A minibinder for a bacterial GIY-YIG domain-containing protein

The target is a bacterial GIY-YIG domain-containing protein, and the chain shown may be a single domain of it. Its binding site is a largely helical stretch in which isoleucines and tyrosines lie among positively charged side chains.

Target sequence: MFYYTYIIQSQKNNSLYIGYTTNLPKRLKVHNLGLSQSTKPFIPYKLIFYEAFLNRIDAKSREIYLKSGYGRKTINKLLNKYL

Starting minibinder, 70 residues: DLDFVFAEPASSGEALKRKFARELARGLLSLKRNGELSEEEARLIYEMLASKFRAIGFDFESVYEELEAQ

Co-folded model of the target and the binder:
């Protein structure tokens, strides 16, 4: 079973949201139906990046890191051409 | 391999290390308080972060305790 750390981007204002899930398609639908308070104001979102881990702690630790200032530098490097 | 994740912070000044430590501590506390981590999972992530910051000469434990008290 895989655990996912993901990045979605608002099509309204290009803002990024970093999250965790075991079901990427379902989680994206939840965001875009406006059922997540943190993302509701700027729906719709598209999935732009994810990482899959076999260990839940690795996925949760990655989520914590990517939400940091150094995590943002990592995102800009990973998605250099897209962003 | 998490070592390269800490490479740039290792060369940063004390204030930037503190800012980074506070960001990670807040992230960990948020997941713990929201019920997204068990006590054991939160402890394992805490120990990993403490070890990584110690390797770059920074006291993560003091920062985490300060934020946890709030």
């Amino acid at each position: 079973m895989f655990y996912y750390t993901y990045i979605i981007q608002s099509q309204k204002n290009n803002s990024l949201y970093i999250g965790y899930t075991t079901n990427l398609p379902k989680r994206l639908k939840v965001h875009n139906l406006g059922l997540s308070q943190s993302t509701k104001p700027f729906i719709p979102y598209k999935l732009i990046f994810y990482e899959a881990f076999l260990n839940r702690i690795d996925a949760k630790s990655r989520e914590i890191y990517l939400k940091s200032g150094y995590g943002r530098k990592t995102i800009n490097k990973l998605l250099n051409k897209y962003l | 391999d998490l070592d390269f994740v800490f490479a740039e912070p290792a060369s940063s000044g004390e204030a930037l290390k503190r800012k980074f430590a506070r960001e990670l501590a807040r992230g960990l506390l948020s997941l713990k308080r929201n019920g997204e981590l068990s006590e054991e999972e939160a402890r394992l992530i805490y120990e990993m972060l403490a070890s990584k910051f110690r390797a770059i000469g920074f006291d993560f434990e003091s920062v985490y305790e300060e934020l946890e008290a709030q």

All structures and binding outcomes here come from computation, and none from experiment.

In the starting design, the binder's first helix lies against target Y65 and Y70, its second runs from target Y70 past I64 to K60, and the following loop and third helix meet target R56, I57 and K60. Each variant is made from the best design so far, called the template, and is compared with it.

If E23Y is introduced into the binder, binding is predicted to weaken greatly. Binder E23, in the second helix, rests against target S68 and hydrogen bonds to the backbone of target G69. With tyrosine, the binder cannot be placed reliably. A bulky ring may fit poorly so near the target's main chain, and the starting design remains the template.

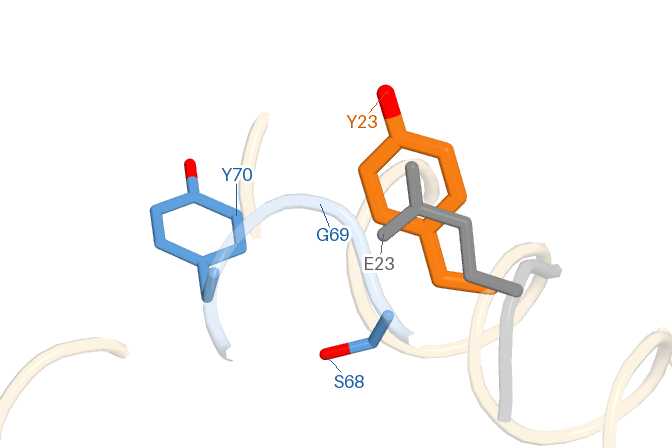
E23Y beside target S68, G69 and Y70, with the old side chain in gray, the new one in orange and target residues in blue. Only one of the repeated predictions is pictured each time, with dashes for its possible hydrogen bonds; only those that persist from model to model count as bonds in the text.

Following E23S, the binder is expected to bind much more weakly. Serine keeps both the contact with target S68 and the hydrogen bond to G69, so the local contacts do not explain the drop. Elsewhere, binder E8, P9 and F20 lose their links to target K73, Y70 and S68, respectively, while binder L31 and I45 gain target E63 and I64. This suggests an unfavorable shift of the whole binder. E23 stays.

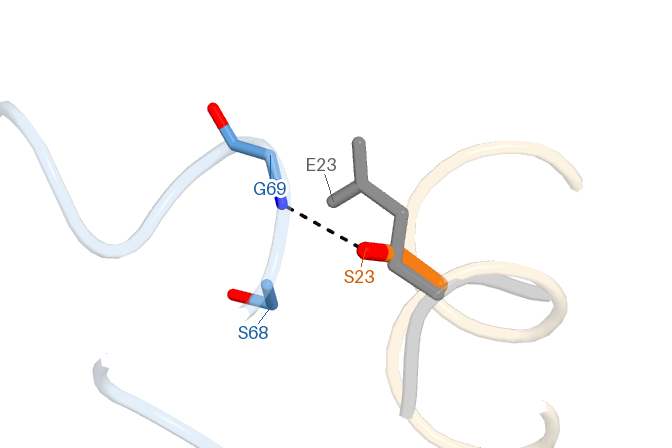
E23S with target S68 and G69.

The L37E variant probably binds far less strongly, according to the prediction. Binder L37 sits in the loop between the second and third helices, against target K60. Glutamate might seem a natural partner for lysine, but it yields no dependable model of the complex. Leucine likely covers the hydrocarbon stem of the lysine, a job that suits a carboxylate poorly, and it is retained.

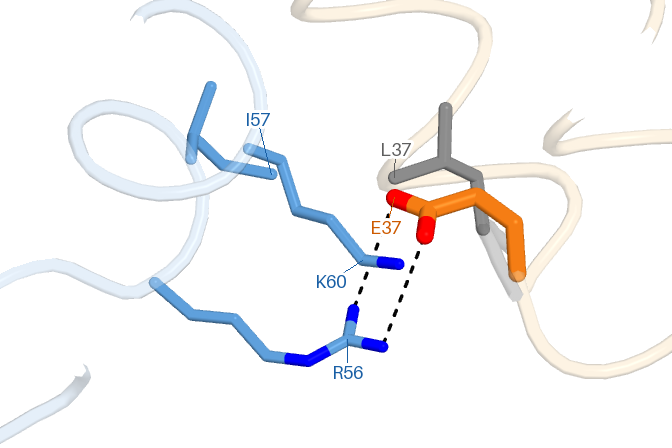
L37E with target R56, I57 and K60.

Per the model, binding after E36A moves downward relative to the template. In the same loop, binder E36 forms a salt bridge with target K60 and a backbone hydrogen bond to target R56, while lying near the like charge of target E63. Alanine preserves only the backbone bond, and binder L31 and L44 also part from target K60 and I57, respectively. The salt bridge appears to be worth more than relief from the repulsion, and the swap is dropped.

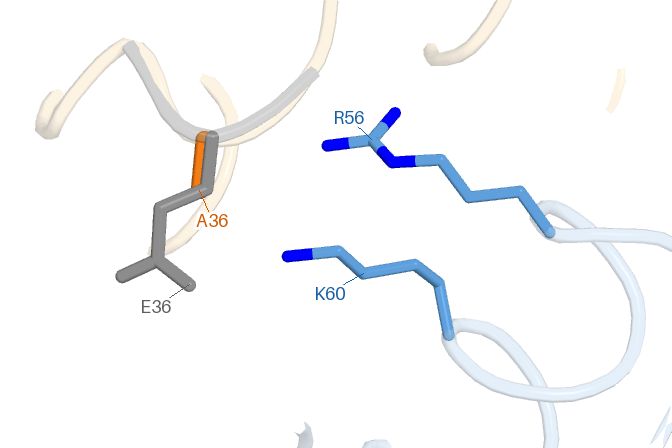
E36A with target R56 and K60.

For this binder, I45E is predicted to hinder binding severely. Binder I45, in the third helix, makes a hydrophobic contact with target I57, whereas the glutamate variant has no well-defined placement. The likely cost is that of pulling a charged group out of water and onto a nonpolar surface. The template keeps isoleucine.

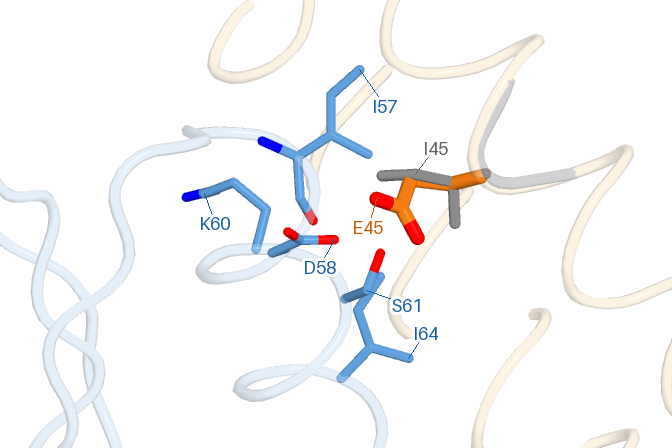
I45E, with the variant laid onto the earlier design's pose, beside target I57, D58, K60, S61 and I64.

If G27V is introduced, modelled binding weakens sharply. Binder G27, in the second helix, only grazes target I64, while valine presses against both I64 and K67. Binder E36 and E41 gain contacts with target K60, and binder I45 with target I64, but binder E8 and P9 leave target Y70 and the salt bridge to target K73 breaks. The added side chain may act as a wedge that tips the first helix away. Glycine stays.

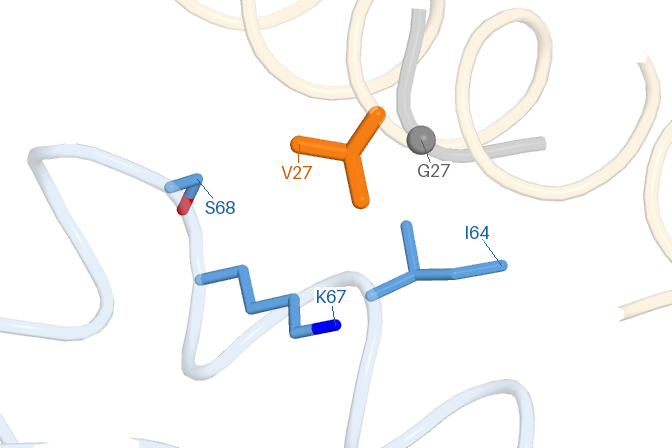
G27V with target I64, K67 and S68.

Following P9W, the binder is computed to bind more weakly. Both proline and tryptophan touch target Y70 from the first helix, but their neighbors rearrange. Binder L2 gains target Y65, binder V5 reaches target Y70, and binder E8 trades its packing on that ring for a hydrogen bond. Binder F20 also loses target S68. The large indole may disturb the fit, although these mixed changes point to no single cause. The swap is not kept.

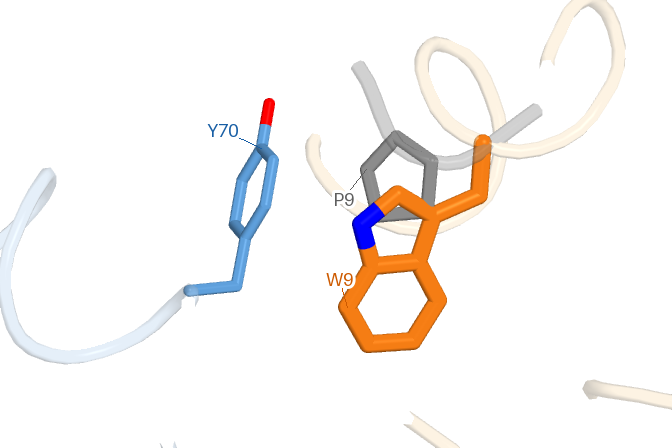
P9W with target Y70.

The E8D variant is predicted to bind less strongly. From the first helix, binder E8 lies along target Y70 and forms a salt bridge with target K73. Aspartate has the same charge but is a methylene shorter, and it makes no lasting contact. Binder P9 also loses target Y70 as binder V5 gains it. Charge without sufficient reach seems to be of little use here, and E8 remains.

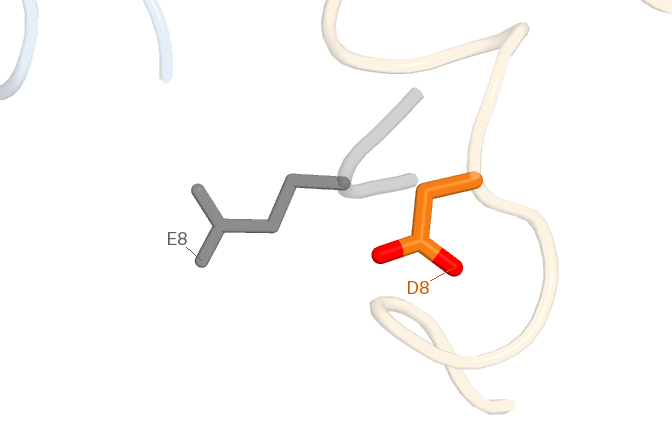
E8D, with the old binder laid onto the new pose and no target residue close enough to be drawn.

Per the model, binding after V5A moves upward. Binder V5, in the first helix, touches target Y65, and alanine does the same, with no contact gained or lost elsewhere. The contacts therefore leave the improvement unexplained. Alanine favors helices more than the beta-branched valine does, so it may steady this segment or let it sit more comfortably. The V5A variant becomes the template.

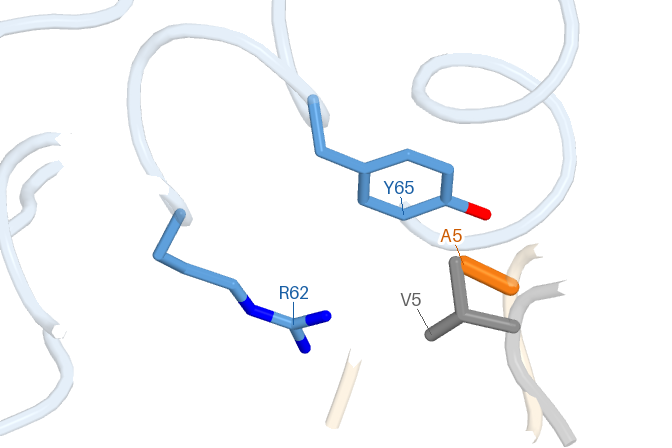
V5A with target R62 and Y65.

For this binder, L31R greatly hinders predicted binding. Binder L31, in the second helix, covers target K60 and I64, and with arginine no trustworthy arrangement of the complex emerges. The swap plausibly does harm in two ways, by removing a hydrophobic partner for the isoleucine and by bringing positive charge toward the lysine. Leucine is kept.

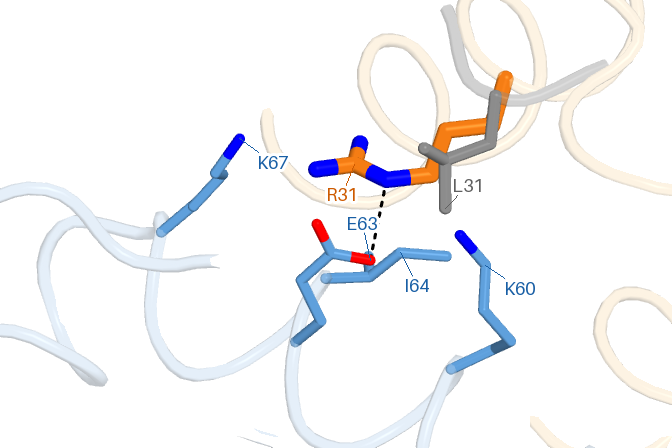
L31R with target K60, E63, I64 and K67.

If E36V is introduced, binding is expected to weaken greatly. Valine cannot replace the salt bridge from this binder loop to target K60, and the binder's position becomes uncertain. Alanine also lacked the charge, yet kept the backbone hydrogen bond to target R56 on the earlier template. Valine's branching may therefore add strain to the loop. The template retains E36.

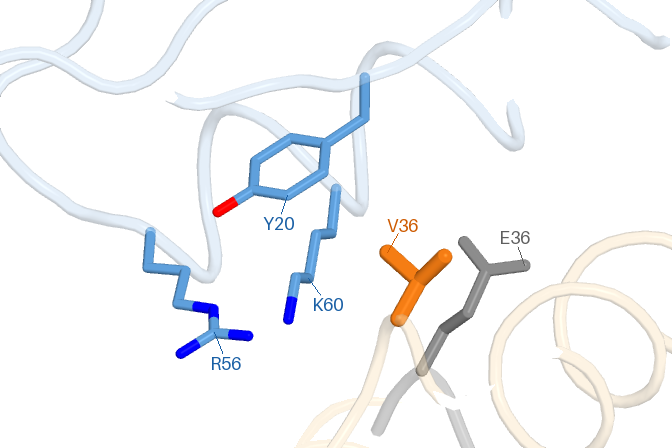
E36V with target Y20, R56 and K60.

Following E8F, the binder is modelled as binding far more weakly. Phenylalanine still touches target Y70 but cannot pair with target K73 as glutamate does. Binder A5 also loses target Y65, and binder L44 loses target I57. Taken with E8D, this suggests that a long, flexible, polar side chain seats the first helix better than either a short acid or a rigid ring. The swap is discarded.

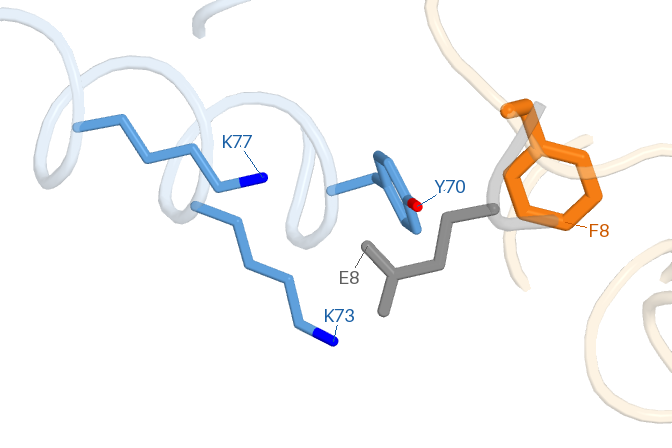
E8F with target Y70, K73 and K77.

The F20L variant probably binds much less strongly, by the model's estimate. Binder F20 reaches from the second helix to target Y65, S68 and Y70. Leucine touches only Y70 of these, and the salt bridge between binder E8 and target K73 also disappears. Hydrophobicity alone seems insufficient where a broad, flat ring can span both tyrosines. F20 stays.

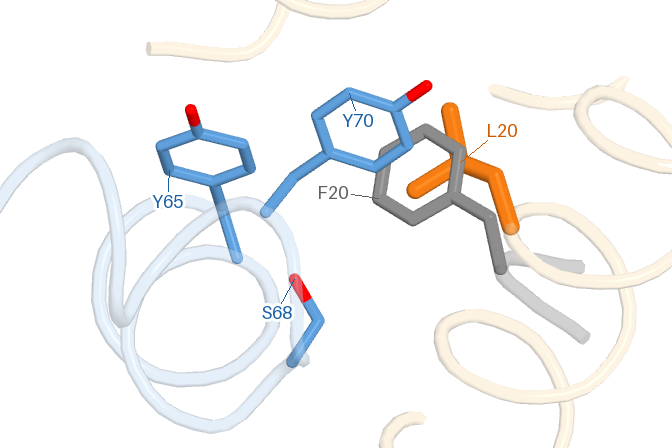
F20L with target Y65, S68 and Y70.

Per the model, binding after F20D moves steeply downward. A small, charged side chain replaces the ring that meets target Y65, S68 and Y70, and the binder no longer settles into a reliable position. As with leucine, the loss of aromatic surface is a likely cause, now compounded by the cost of burying a carboxylate. The template is unchanged.

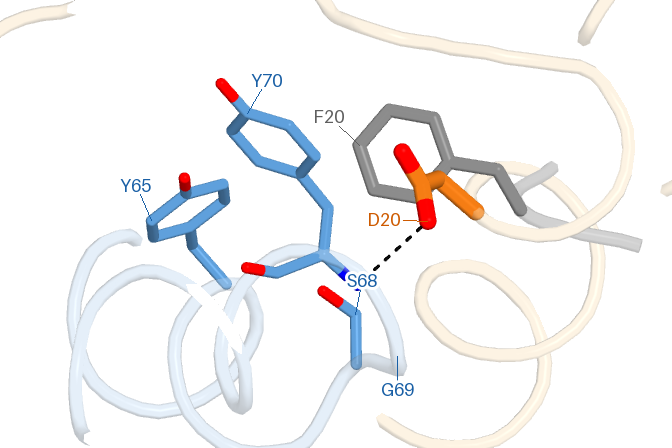
F20D with target Y65, S68, G69 and Y70.

For this binder, D1P is predicted to be roughly neutral for binding. Binder D1, at the amino terminus, has no persistent contact in the template, whereas proline rests against target F53 and D58. Contacts made by a mobile chain end may barely repay the cost of holding it still. The swap is not carried forward.

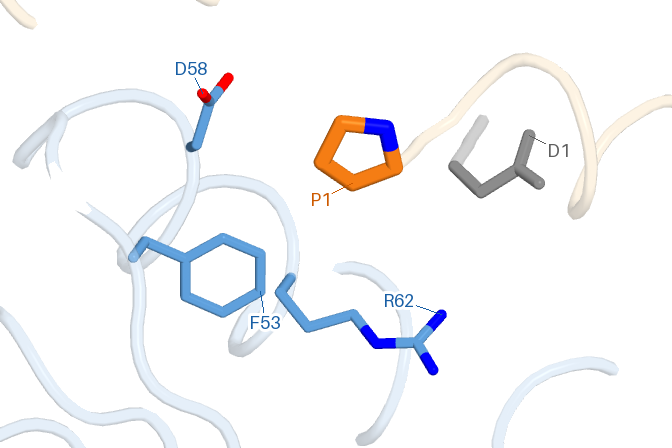
D1P with target F53, D58 and R62.

If M48K is introduced, computed binding stays about the same. Binder M48, in the third helix, only brushes target S61, while lysine forms a salt bridge with target D58. A salt bridge at the rim of an interface often gains little because both partners are already well hydrated, which may be the case here. The template keeps methionine.

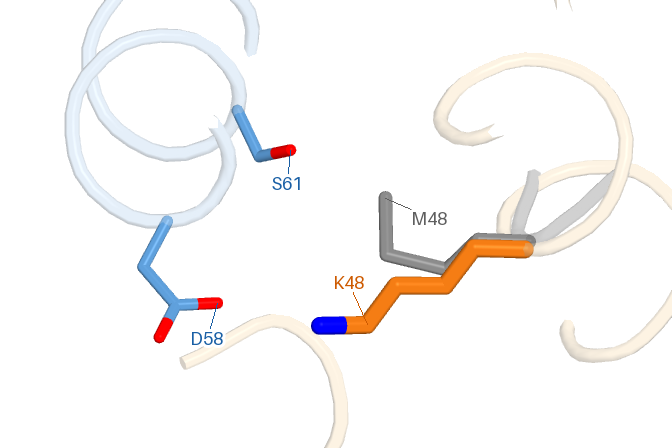
M48K with target D58 and S61.

Following L16E, the binder is predicted to bind more strongly. Binder L16, in the second helix, scarcely reaches target Y70, whereas glutamate lies against it. Farther away, binder L44 loses target I57. Glutamate may lay its methylenes on the ring while leaving its charge in water, and the extra negative charge may suit this basic site, although no new salt bridge appears. L16E joins V5A in the template.

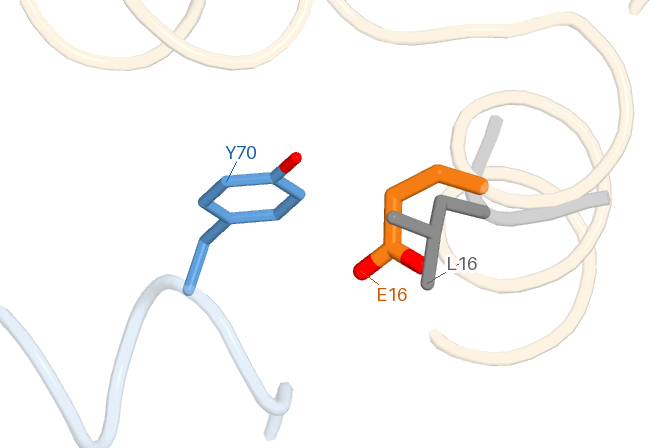
L16E with target Y70.

The P9L variant is expected to bind more strongly. Leucine keeps proline's contact with target Y70, and binder D1 now forms a salt bridge with target R62 and backbone hydrogen bonds to target Y65 and T74. Meanwhile, binder E8 loses its salt bridge with target K73, and binder E16 leaves target Y70. Removing proline may regularize the first helix and bring the terminus into place. Tryptophan also removed proline and fared worse on an earlier template, so leucine's moderate size probably matters too. P9L is carried forward.

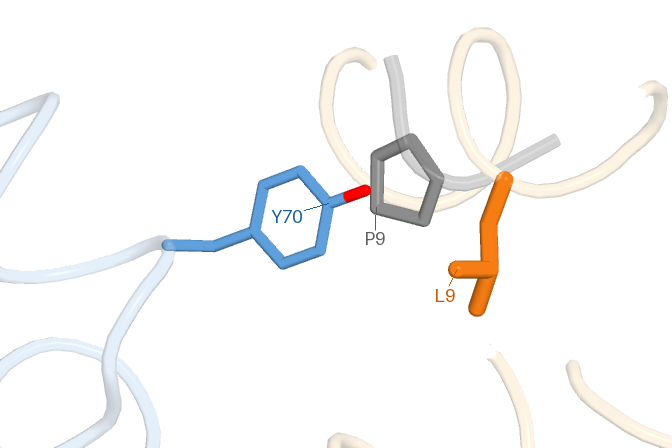
P9L with target Y70.

Per the model, binding after G27Y moves downward. Where binder G27 hardly meets target I64, tyrosine lies against target I64 and K67 and hydrogen bonds to the backbone of K67. Nothing is lost elsewhere, so the contacts do not account for the decline. Together with G27V, the result suggests that the second helix sits best without a side chain here, though size alone cannot explain why valine cost more. Glycine is retained.

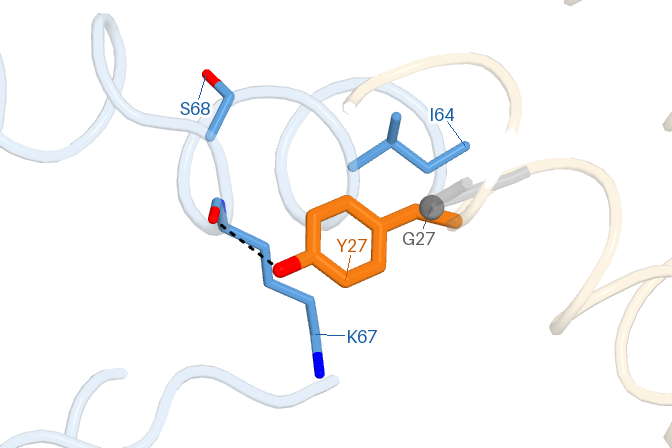
G27Y with target I64, K67 and S68.

The best design overall is V5A+P9L+L16E. It is predicted to bind far better than the starting design, and its interface is modelled with confidence.

Final sequence: DLDFAFAELASSGEAEKRKFARELARGLLSLKRNGELSEEEARLIYEMLASKFRAIGFDFESVYEELEAQ

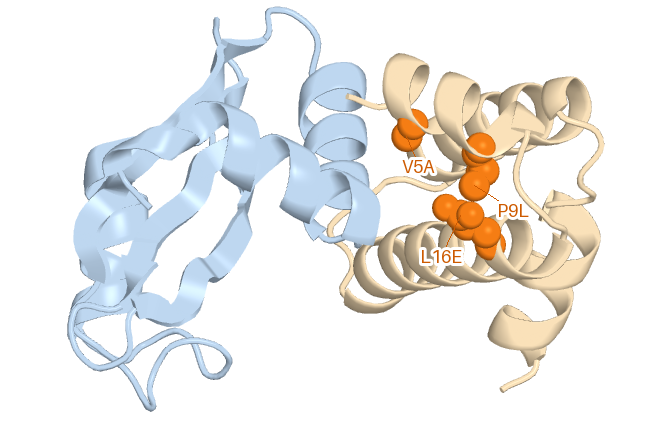
The final complex, with the target in pale blue, the binder in pale orange and the side chains changed by V5A+P9L+L16E as orange spheres.

The predictions favor a binder that covers the target's tyrosines and isoleucines with well-fitted nonpolar side chains. Binder position 20 does best with phenylalanine, which spans target Y65, S68 and Y70. Binder L24, L28 and L31 gather on target I64, binder L44 and I45 cover target I57, and binder L37 lies on target K60. Acidic residues border this core: binder E36 pairs with target K60, binder E41 with target R56 and binder D1 with target R62, while binder E23 hydrogen bonds to the backbone of target G69.

Around target Y70, the favored binder residues are a small alanine at position 5, a medium-sized leucine at 9, and glutamates at 8 and 16. Binder E8 still touches the ring in the final design without its salt bridge, so its length may matter as well as its charge.

The predictions argue against the charged swaps tried at binder positions 20, 31, 37 and 45, against aromatic rings at 8, 9 and 23, against shortening the glutamates at 8, 23 and 36, and against filling the space beside G27 with valine or tyrosine. Added contacts are not enough in themselves: those from D1P and M48K leave predicted binding about level, and a swap is best judged by how the whole binder sits afterward.